The target was an EscE/YscE/SsaE family type III secretion system needle protein co-chaperone from Endozoicomonas.

Target sequence: MKDQNTDNEKIHLSDLEDRLILDTQGELREEVLKELVEEAFRLKTARDKGLSPDEFETNDRMITALMAAAEVVDKTWNTHHKKH

Starting minibinder sequence: GFDKEKFKEIVREDVKIVAKFLGEEEKAEEIYKLFEEVELEEFFEEVKGVDIDKVLTGIKAIIFLGFLFPLSKKDIKNLLKTLKDILKEEKEQ

Here is the predicted structure of the unmutated complex.
């Protein structure tokens, strides 16, 4: 399928979960996890440069949420690809 | 106490916070609408008894996914189901 997103009825064919179901080798899973980890590293770096107390707390909650996002993606993948 | 309307408000605020953090404020309303059309009340009732901080962290996680990747309403529903499973698994241990 090489169309550039012009199909007026296919909006749901590219859903993340559907793509993770087709991802038998785990390559999409690893790419998604990599992006989440990279964002978390940016947050850790920003924290090391000095933040106000409110900014520190918000930064910490965002890092925790990114790690939770990785867990959700990994669970979704495993639900469809775990060994029997 | 903590109720369904306060939960919806927290989700709305978390969308704004994540949007500002990512520099994507123009998308905040679009992302929030994905959550408004899913049944957050049913999700909230299903995770009663779970540590509320873990529930809210998981919600923020799904919000992040919505900003970082093109997600549909179907994706949000499915991610909420997966989050529920994770949270209940941890509770039972």

All structures were computed, and every binding outcome is a prediction from a modeled interface rather than a measurement.

## Mutant 1

Binder isoleucine 17 was changed to lysine and glutamate 89 to arginine. Ile17 had rested against target Met62, and Glu89 had formed a salt bridge with target Lys75. The pair greatly weakened predicted affinity. Lys17 only grazed Met62, and Arg89 placed a positive charge beside Lys75, so lost packing and repulsion probably both contributed. The starting sequence remained the working design.

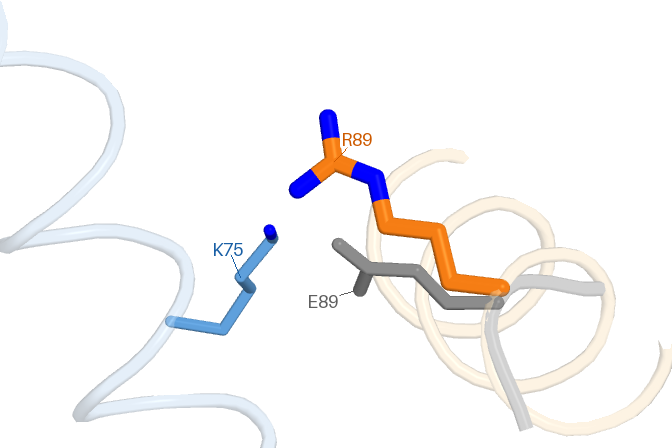
Glutamate 89 to arginine near target Lys75, with the old side chain gray, the new one orange and target residues blue. In every panel, a dashed line is a polar contact in that particular model; the text follows the consensus of the predictions, so the two can differ.

## Mutant 2

Binder phenylalanine 64, which contacted target Met62, Ala65 and Leu66, became leucine, and phenylalanine 69, which contacted target Val32 and Glu35, became tryptophan. Predicted binding dropped sharply. Leu64 kept the same partners and Trp69 added target Leu28, but the binder shifted, perhaps to accommodate the larger ring. Neither mutation was kept.

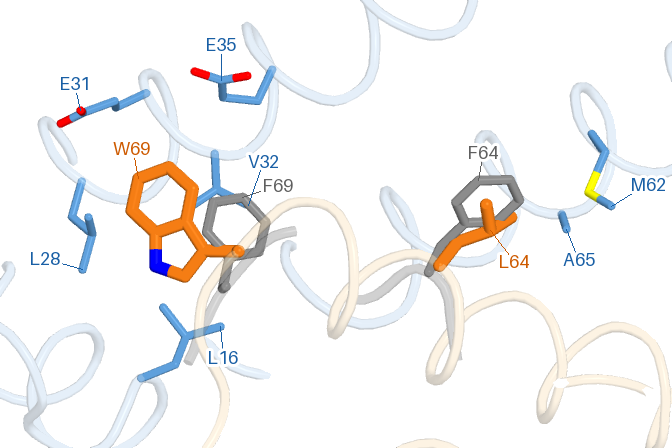
Phenylalanine 69 to tryptophan and phenylalanine 64 to leucine, with target Leu28, Val32, Glu35 and Met62.

## Mutant 3

The binder was changed by leucine 68 to isoleucine and phenylalanine 69 to alanine. Leu68 had brushed target Leu36 and Leu66, while Phe69 lay on target Val32 and Glu35. A large predicted impairment followed. Ile68 settled against target Glu35 and Leu36, but Ala69 made no lasting contact, suggesting that the missing ring outweighed that gain. Both were discarded.

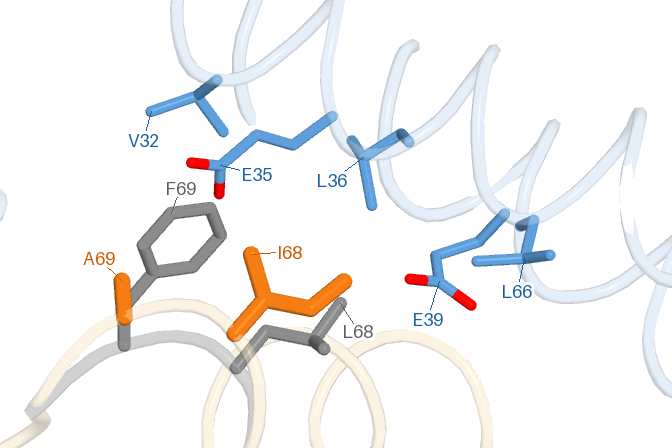
Leucine 68 to isoleucine and phenylalanine 69 to alanine, with target Val32, Glu35 and Leu36.

## Mutant 4

Binder asparagine 78, hydrogen-bonded to target Glu17, became serine, and leucine 79, only marginally touching target Val72 and Thr76, became phenylalanine. Following these mutations, the complex showed improved predicted binding. Ser78 preserved the hydrogen bond, and Phe79 packed against target Leu16, Val72 and Thr76. The ring probably filled a hollow that leucine had left open, although it was not tested alone. This mutant became the working design.

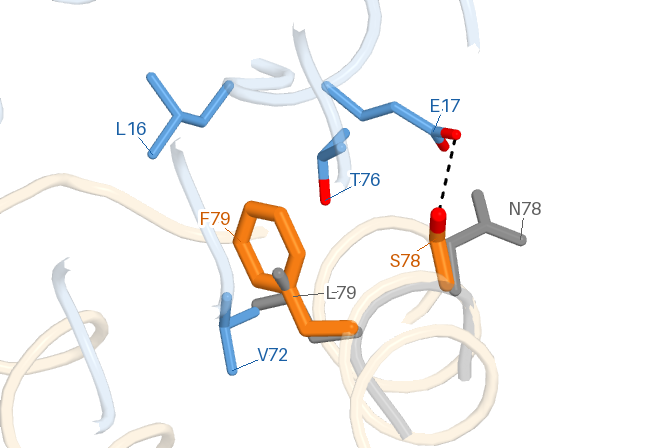
Leucine 79 to phenylalanine and asparagine 78 to serine, with target Leu16, Glu17, Val72 and Thr76.

## Mutant 5

Binder phenylalanine 69, now contacting target Leu16, Val32, Glu35 and Leu36, became tyrosine, and lysine 77, without a stable partner, became isoleucine. This left predicted affinity about as it was. Tyr69 hydrogen-bonded to Glu35 but lost Leu36, possibly an even trade, and Ile77 stayed off the target. Neither was adopted.

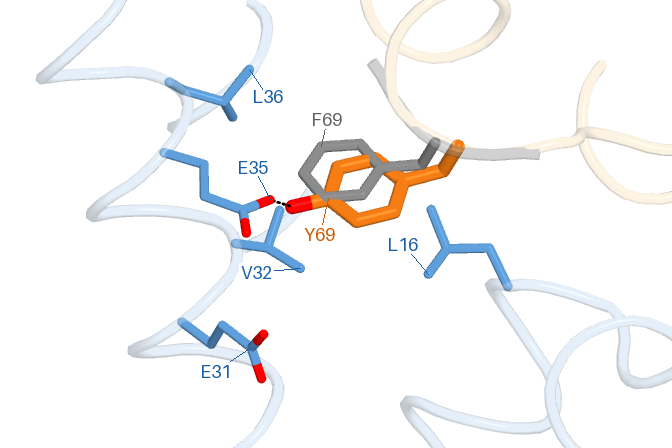
Phenylalanine 69 to tyrosine, with target Leu16, Val32, Glu35 and Leu36.

## Mutant 6

Binder leucine 68, loosely touching target Leu36 and Leu66, became phenylalanine, and loop leucine 71, lying against target Leu16, became tyrosine. Predicted binding stayed roughly level. Phe68 engaged target Leu36, Glu39 and Leu66, whereas Tyr71 merely skimmed target Ser14 and Leu16. The gain and loss may have cancelled, and the working design was unchanged.

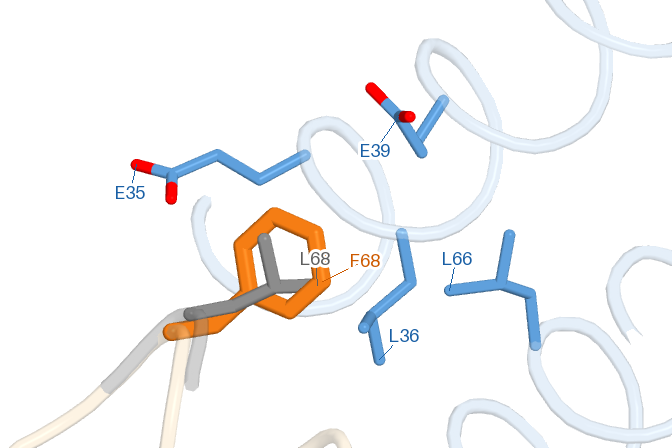
Leucine 68 to phenylalanine, with target Leu36, Glu39 and Leu66.

## Mutant 7

The binder received phenylalanine 21 to proline, phenylalanine 69 to isoleucine and phenylalanine 79 to tyrosine. Phe21 had covered target Leu43, Thr58, Asn59 and Met62, while the other two rings shared target Leu16. The predicted result was severe impairment. No reliable bound arrangement emerged, so contacts could not explain it, though proline may have disrupted the binder's first helix. All three were dropped.

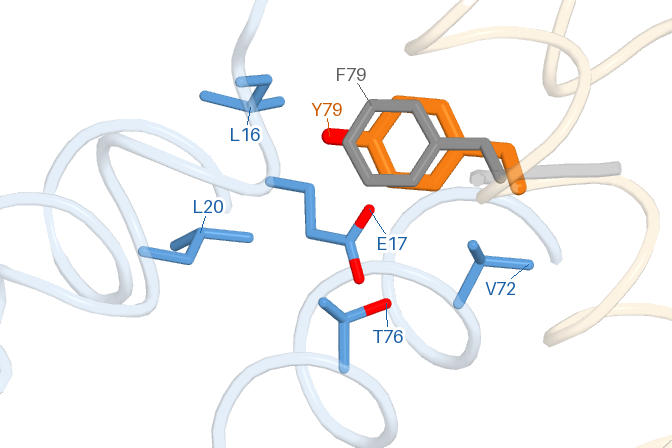
Phenylalanine 79 to tyrosine, with target Leu16, Val72 and Thr76.

## Mutant 8

Binder leucine 68, near target Leu36 and Leu66, became glutamate, and isoleucine 86, against target Glu71, Val72 and Lys75, became methionine. The complex then showed impaired predicted binding. Met86 retained its partners, but Glu68 sat close to target Glu35 and Glu39, making repulsion the likelier cause. The mutant was set aside.

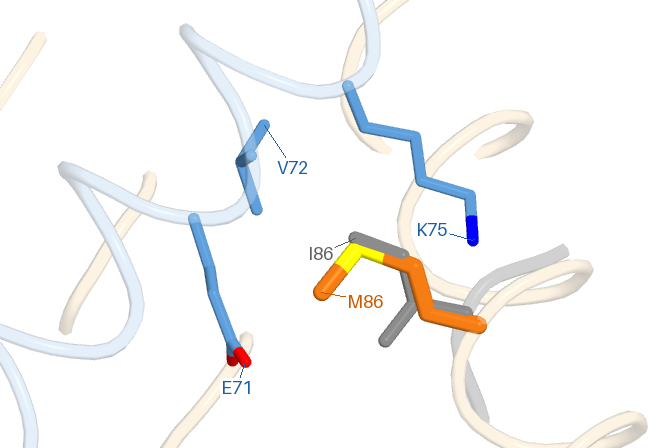
Isoleucine 86 to methionine, with target Glu71, Val72 and Lys75.

## Mutant 9

Three binder mutations were combined: phenylalanine 64 to tyrosine, phenylalanine 69 to tyrosine and aspartate 85 to glutamate. The rings had occupied the target's Met62–Leu66 and Val32–Leu36 patches, respectively, and Asp85 had no regular partner. Predicted affinity was essentially unaffected. Tyr64 and Tyr69 hydrogen-bonded to target Glu39 and Glu35, while Glu85 scarcely reached the target. Each ring also gave up a nonpolar contact, perhaps offsetting its new bond. None was retained.

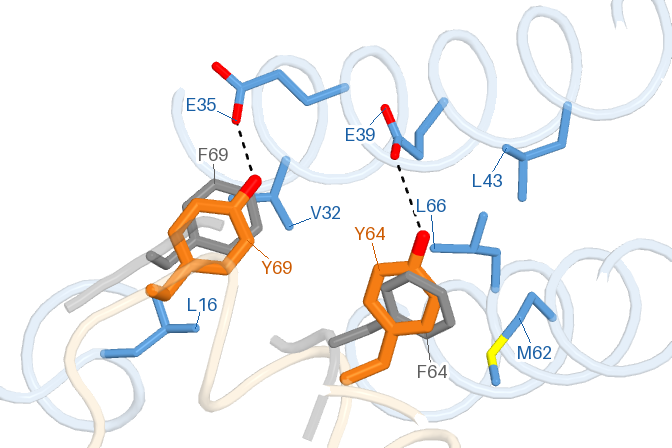
Phenylalanines 64 and 69 to tyrosine, with target Glu35, Glu39, Met62 and Leu66.

## Mutant 10

Binder serine 72 became proline, aspartate 75 became threonine and phenylalanine 79 became leucine. Ser72 had hydrogen-bonded to target Asp15, Asp75 had bonded to the backbone of target Leu16 and Glu17, and Phe79 had bridged target Leu16, Val72 and Thr76. Predicted binding fell. Pro72 only leaned on Asp15, Thr75 bonded to Asp15 instead of the backbone, and Leu79 kept only Val72. Any of these losses could have contributed, and the mutations were discarded.

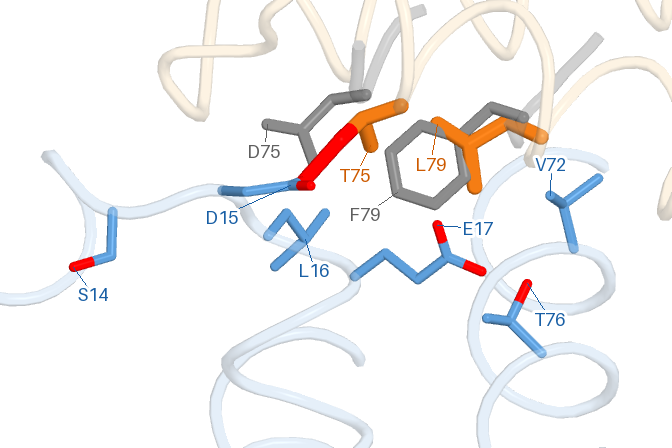
Aspartate 75 to threonine and phenylalanine 79 to leucine, with target Asp15, Leu16, Glu17 and Val72.

## Mutant 11

The binder was changed by leucine 22 to phenylalanine, phenylalanine 64 to tyrosine and leucine 71 to glutamate. These residues had contacted target Glu39, the target's Met62–Leu66 patch and target Leu16, respectively. A large predicted impairment resulted. The complex could not be modeled with confidence. Since Tyr64 had been tolerated in mutant 9, crowding by Phe22 or the charge of Glu71 beside the target's acidic residues seemed more plausible causes. The working design stood.

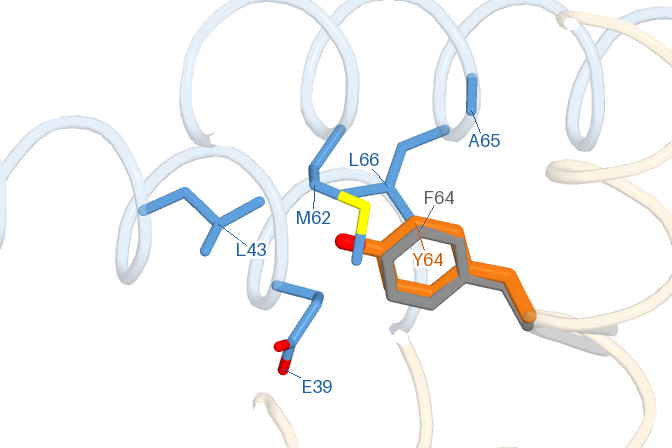
Phenylalanine 64 to tyrosine, with target Glu39, Met62 and Leu66.

## Mutant 12

Binder lysine 74, salt-bridged to target Asp18, became aspartate, and aspartate 75, bonded to the backbone of target Leu16 and Glu17, became glutamine. Afterwards the complex showed much weaker predicted binding. Asp74 lost contact, and Gln75 kept only the Glu17 backbone bond. These losses apparently outweighed any relief from removing the charge of Asp75 beside target Asp15 and Glu17. Neither was kept.

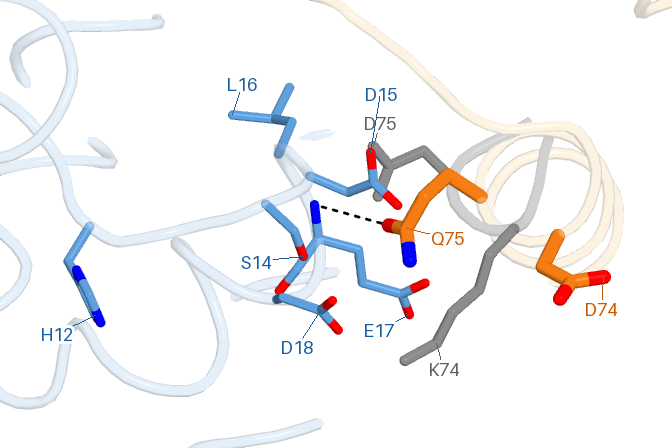
Aspartate 75 to glutamine and lysine 74 to aspartate, with target Asp15, Leu16, Glu17 and Asp18.

## Mutant 13

Binder threonine 82, which touched target Val72 and Lys75 and hydrogen-bonded to target Thr76, became valine. Glutamate 90, close to the like-charged target Glu71, became tyrosine. Together they left predicted affinity about the same. Val82 replaced its hydrogen bond with packing, and Tyr90 bonded to Glu71, so the effects may have been small or opposed. The mutant was not adopted.

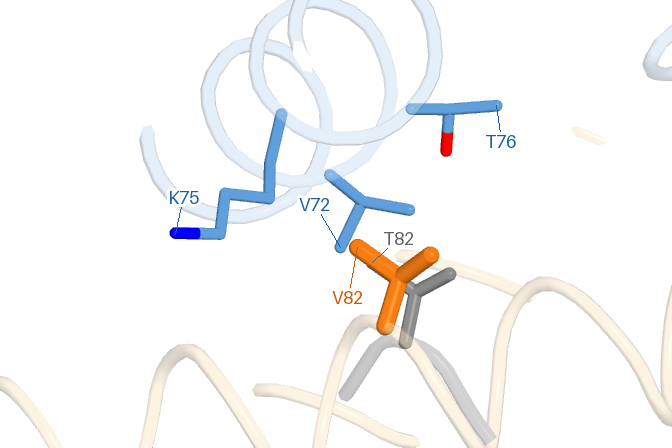
Threonine 82 to valine, with target Val72, Lys75 and Thr76.

## Mutant 14

Binder lysine 60 became leucine, alongside phenylalanine 64 to tyrosine and phenylalanine 69 to tyrosine. Lys60 had lain across target Met62 and Ala65, with the rings on the target's Met62–Leu66 and Val32–Leu36 patches. Predicted binding rose. The tyrosines again bonded to target Glu39 and Glu35, Leu60 added packing against target Arg61, and binder Asp14 formed a salt bridge with that arginine. Because both tyrosines appeared in mutant 9 without net benefit, Leu60 probably mattered, perhaps by removing a positive charge near Arg61. All three entered the working design.

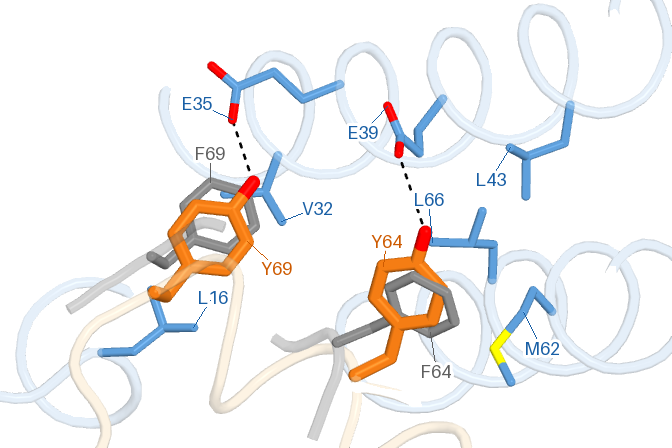
Phenylalanines 64 and 69 to tyrosine, with target Val32, Glu35, Glu39 and Met62.

## Mutant 15

The binder received phenylalanine 21 to alanine and proline 70 to asparagine. Phe21 had covered target Leu43, Thr58, Asn59 and Met62, and Pro70 had grazed target Ser14. A predicted enhancement followed. Ala21 touched only Met62 and Asn70 had no stable partner, while binder Ile17 gained target Thr58 and binder Tyr64 gained packing on target Glu39. The contacts did not clearly explain the result, though a smaller residue that still suits a helix, or a more flexible loop, may have eased the fit. Both were carried forward.

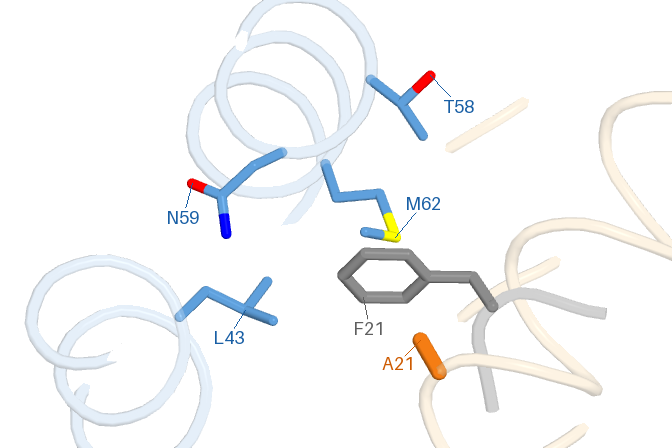
Phenylalanine 21 to alanine, with target Leu43, Thr58, Asn59 and Met62.

## Mutant 16

Binder alanine 61, facing target Ala65, Ala68 and Ala69, became methionine. Tyrosine 64, bonded to target Glu39 and packed against target Leu43, Met62 and Leu66, became asparagine. Following these mutations, the complex showed greatly impaired predicted binding. Met61 reached target Val72 but may have crowded the closely apposed helices, while Asn64 lost Glu39 and Leu43. Neither was retained.

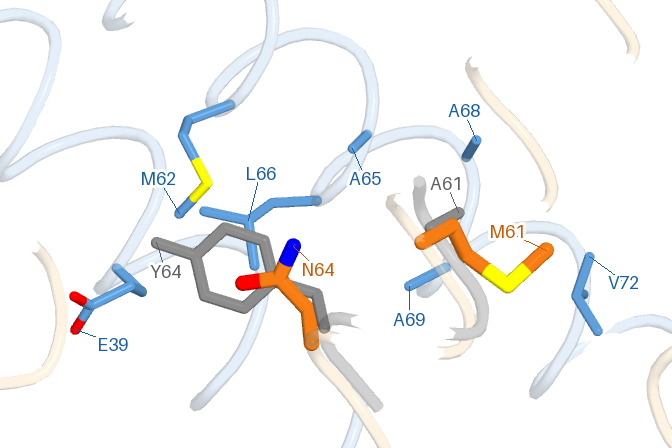
Alanine 61 to methionine and tyrosine 64 to asparagine, with target Glu39, Met62, Ala65, Ala68 and Ala69.

## Final design and target preferences

Mutant 15, which incorporated the mutations of mutants 4 and 14, was the best design. Its interface was modeled with confidence, and its predicted binding was far stronger than that of the starting design.

Final sequence: GFDKEKFKEIVREDVKIVAKALGEEEKAEEIYKLFEEVELEEFFEEVKGVDIDKVLTGILAIIYLGFLYNLSKKDIKSFLKTLKDILKEEKEQ

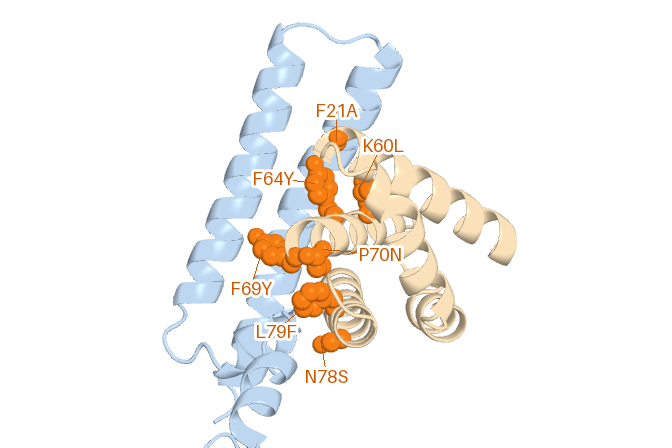
The final complex, with the target pale blue, the binder pale orange and side chains differing from the start as orange spheres.

The predictions favored a largely nonpolar center on the binder's fourth and fifth helices. It comprised leucine at 60 against target Arg61, a small residue at 61 facing the target's alanines, leucine at 65 against target Leu36 and Val73, and phenylalanine at 79 between target Leu16 and Val72. Binder positions 64 and 69 suited phenylalanine or tyrosine, the latter reaching target Glu39 and Glu35. Nearby, binder Ile17 and Leu71 covered target Met62 and Leu16, and alanine sufficed at 21.

Around this center, the favored designs paired binder Asp14, Lys74 and Glu89 with target Arg61, Asp18 and Lys75, respectively. Binder Ser72, Asp75 and Ser78 hydrogen-bonded to the target's Asp15–Glu17 segment.

Although mutations were always tested in combination, the predictions argued against acids at binder positions 68, 71 and 74, positive charges at 17 and 89, proline at 21 or 72, and bulk at 61. They also disfavored losing the rings at 64, 69 and 79 or enlarging 69 to tryptophan.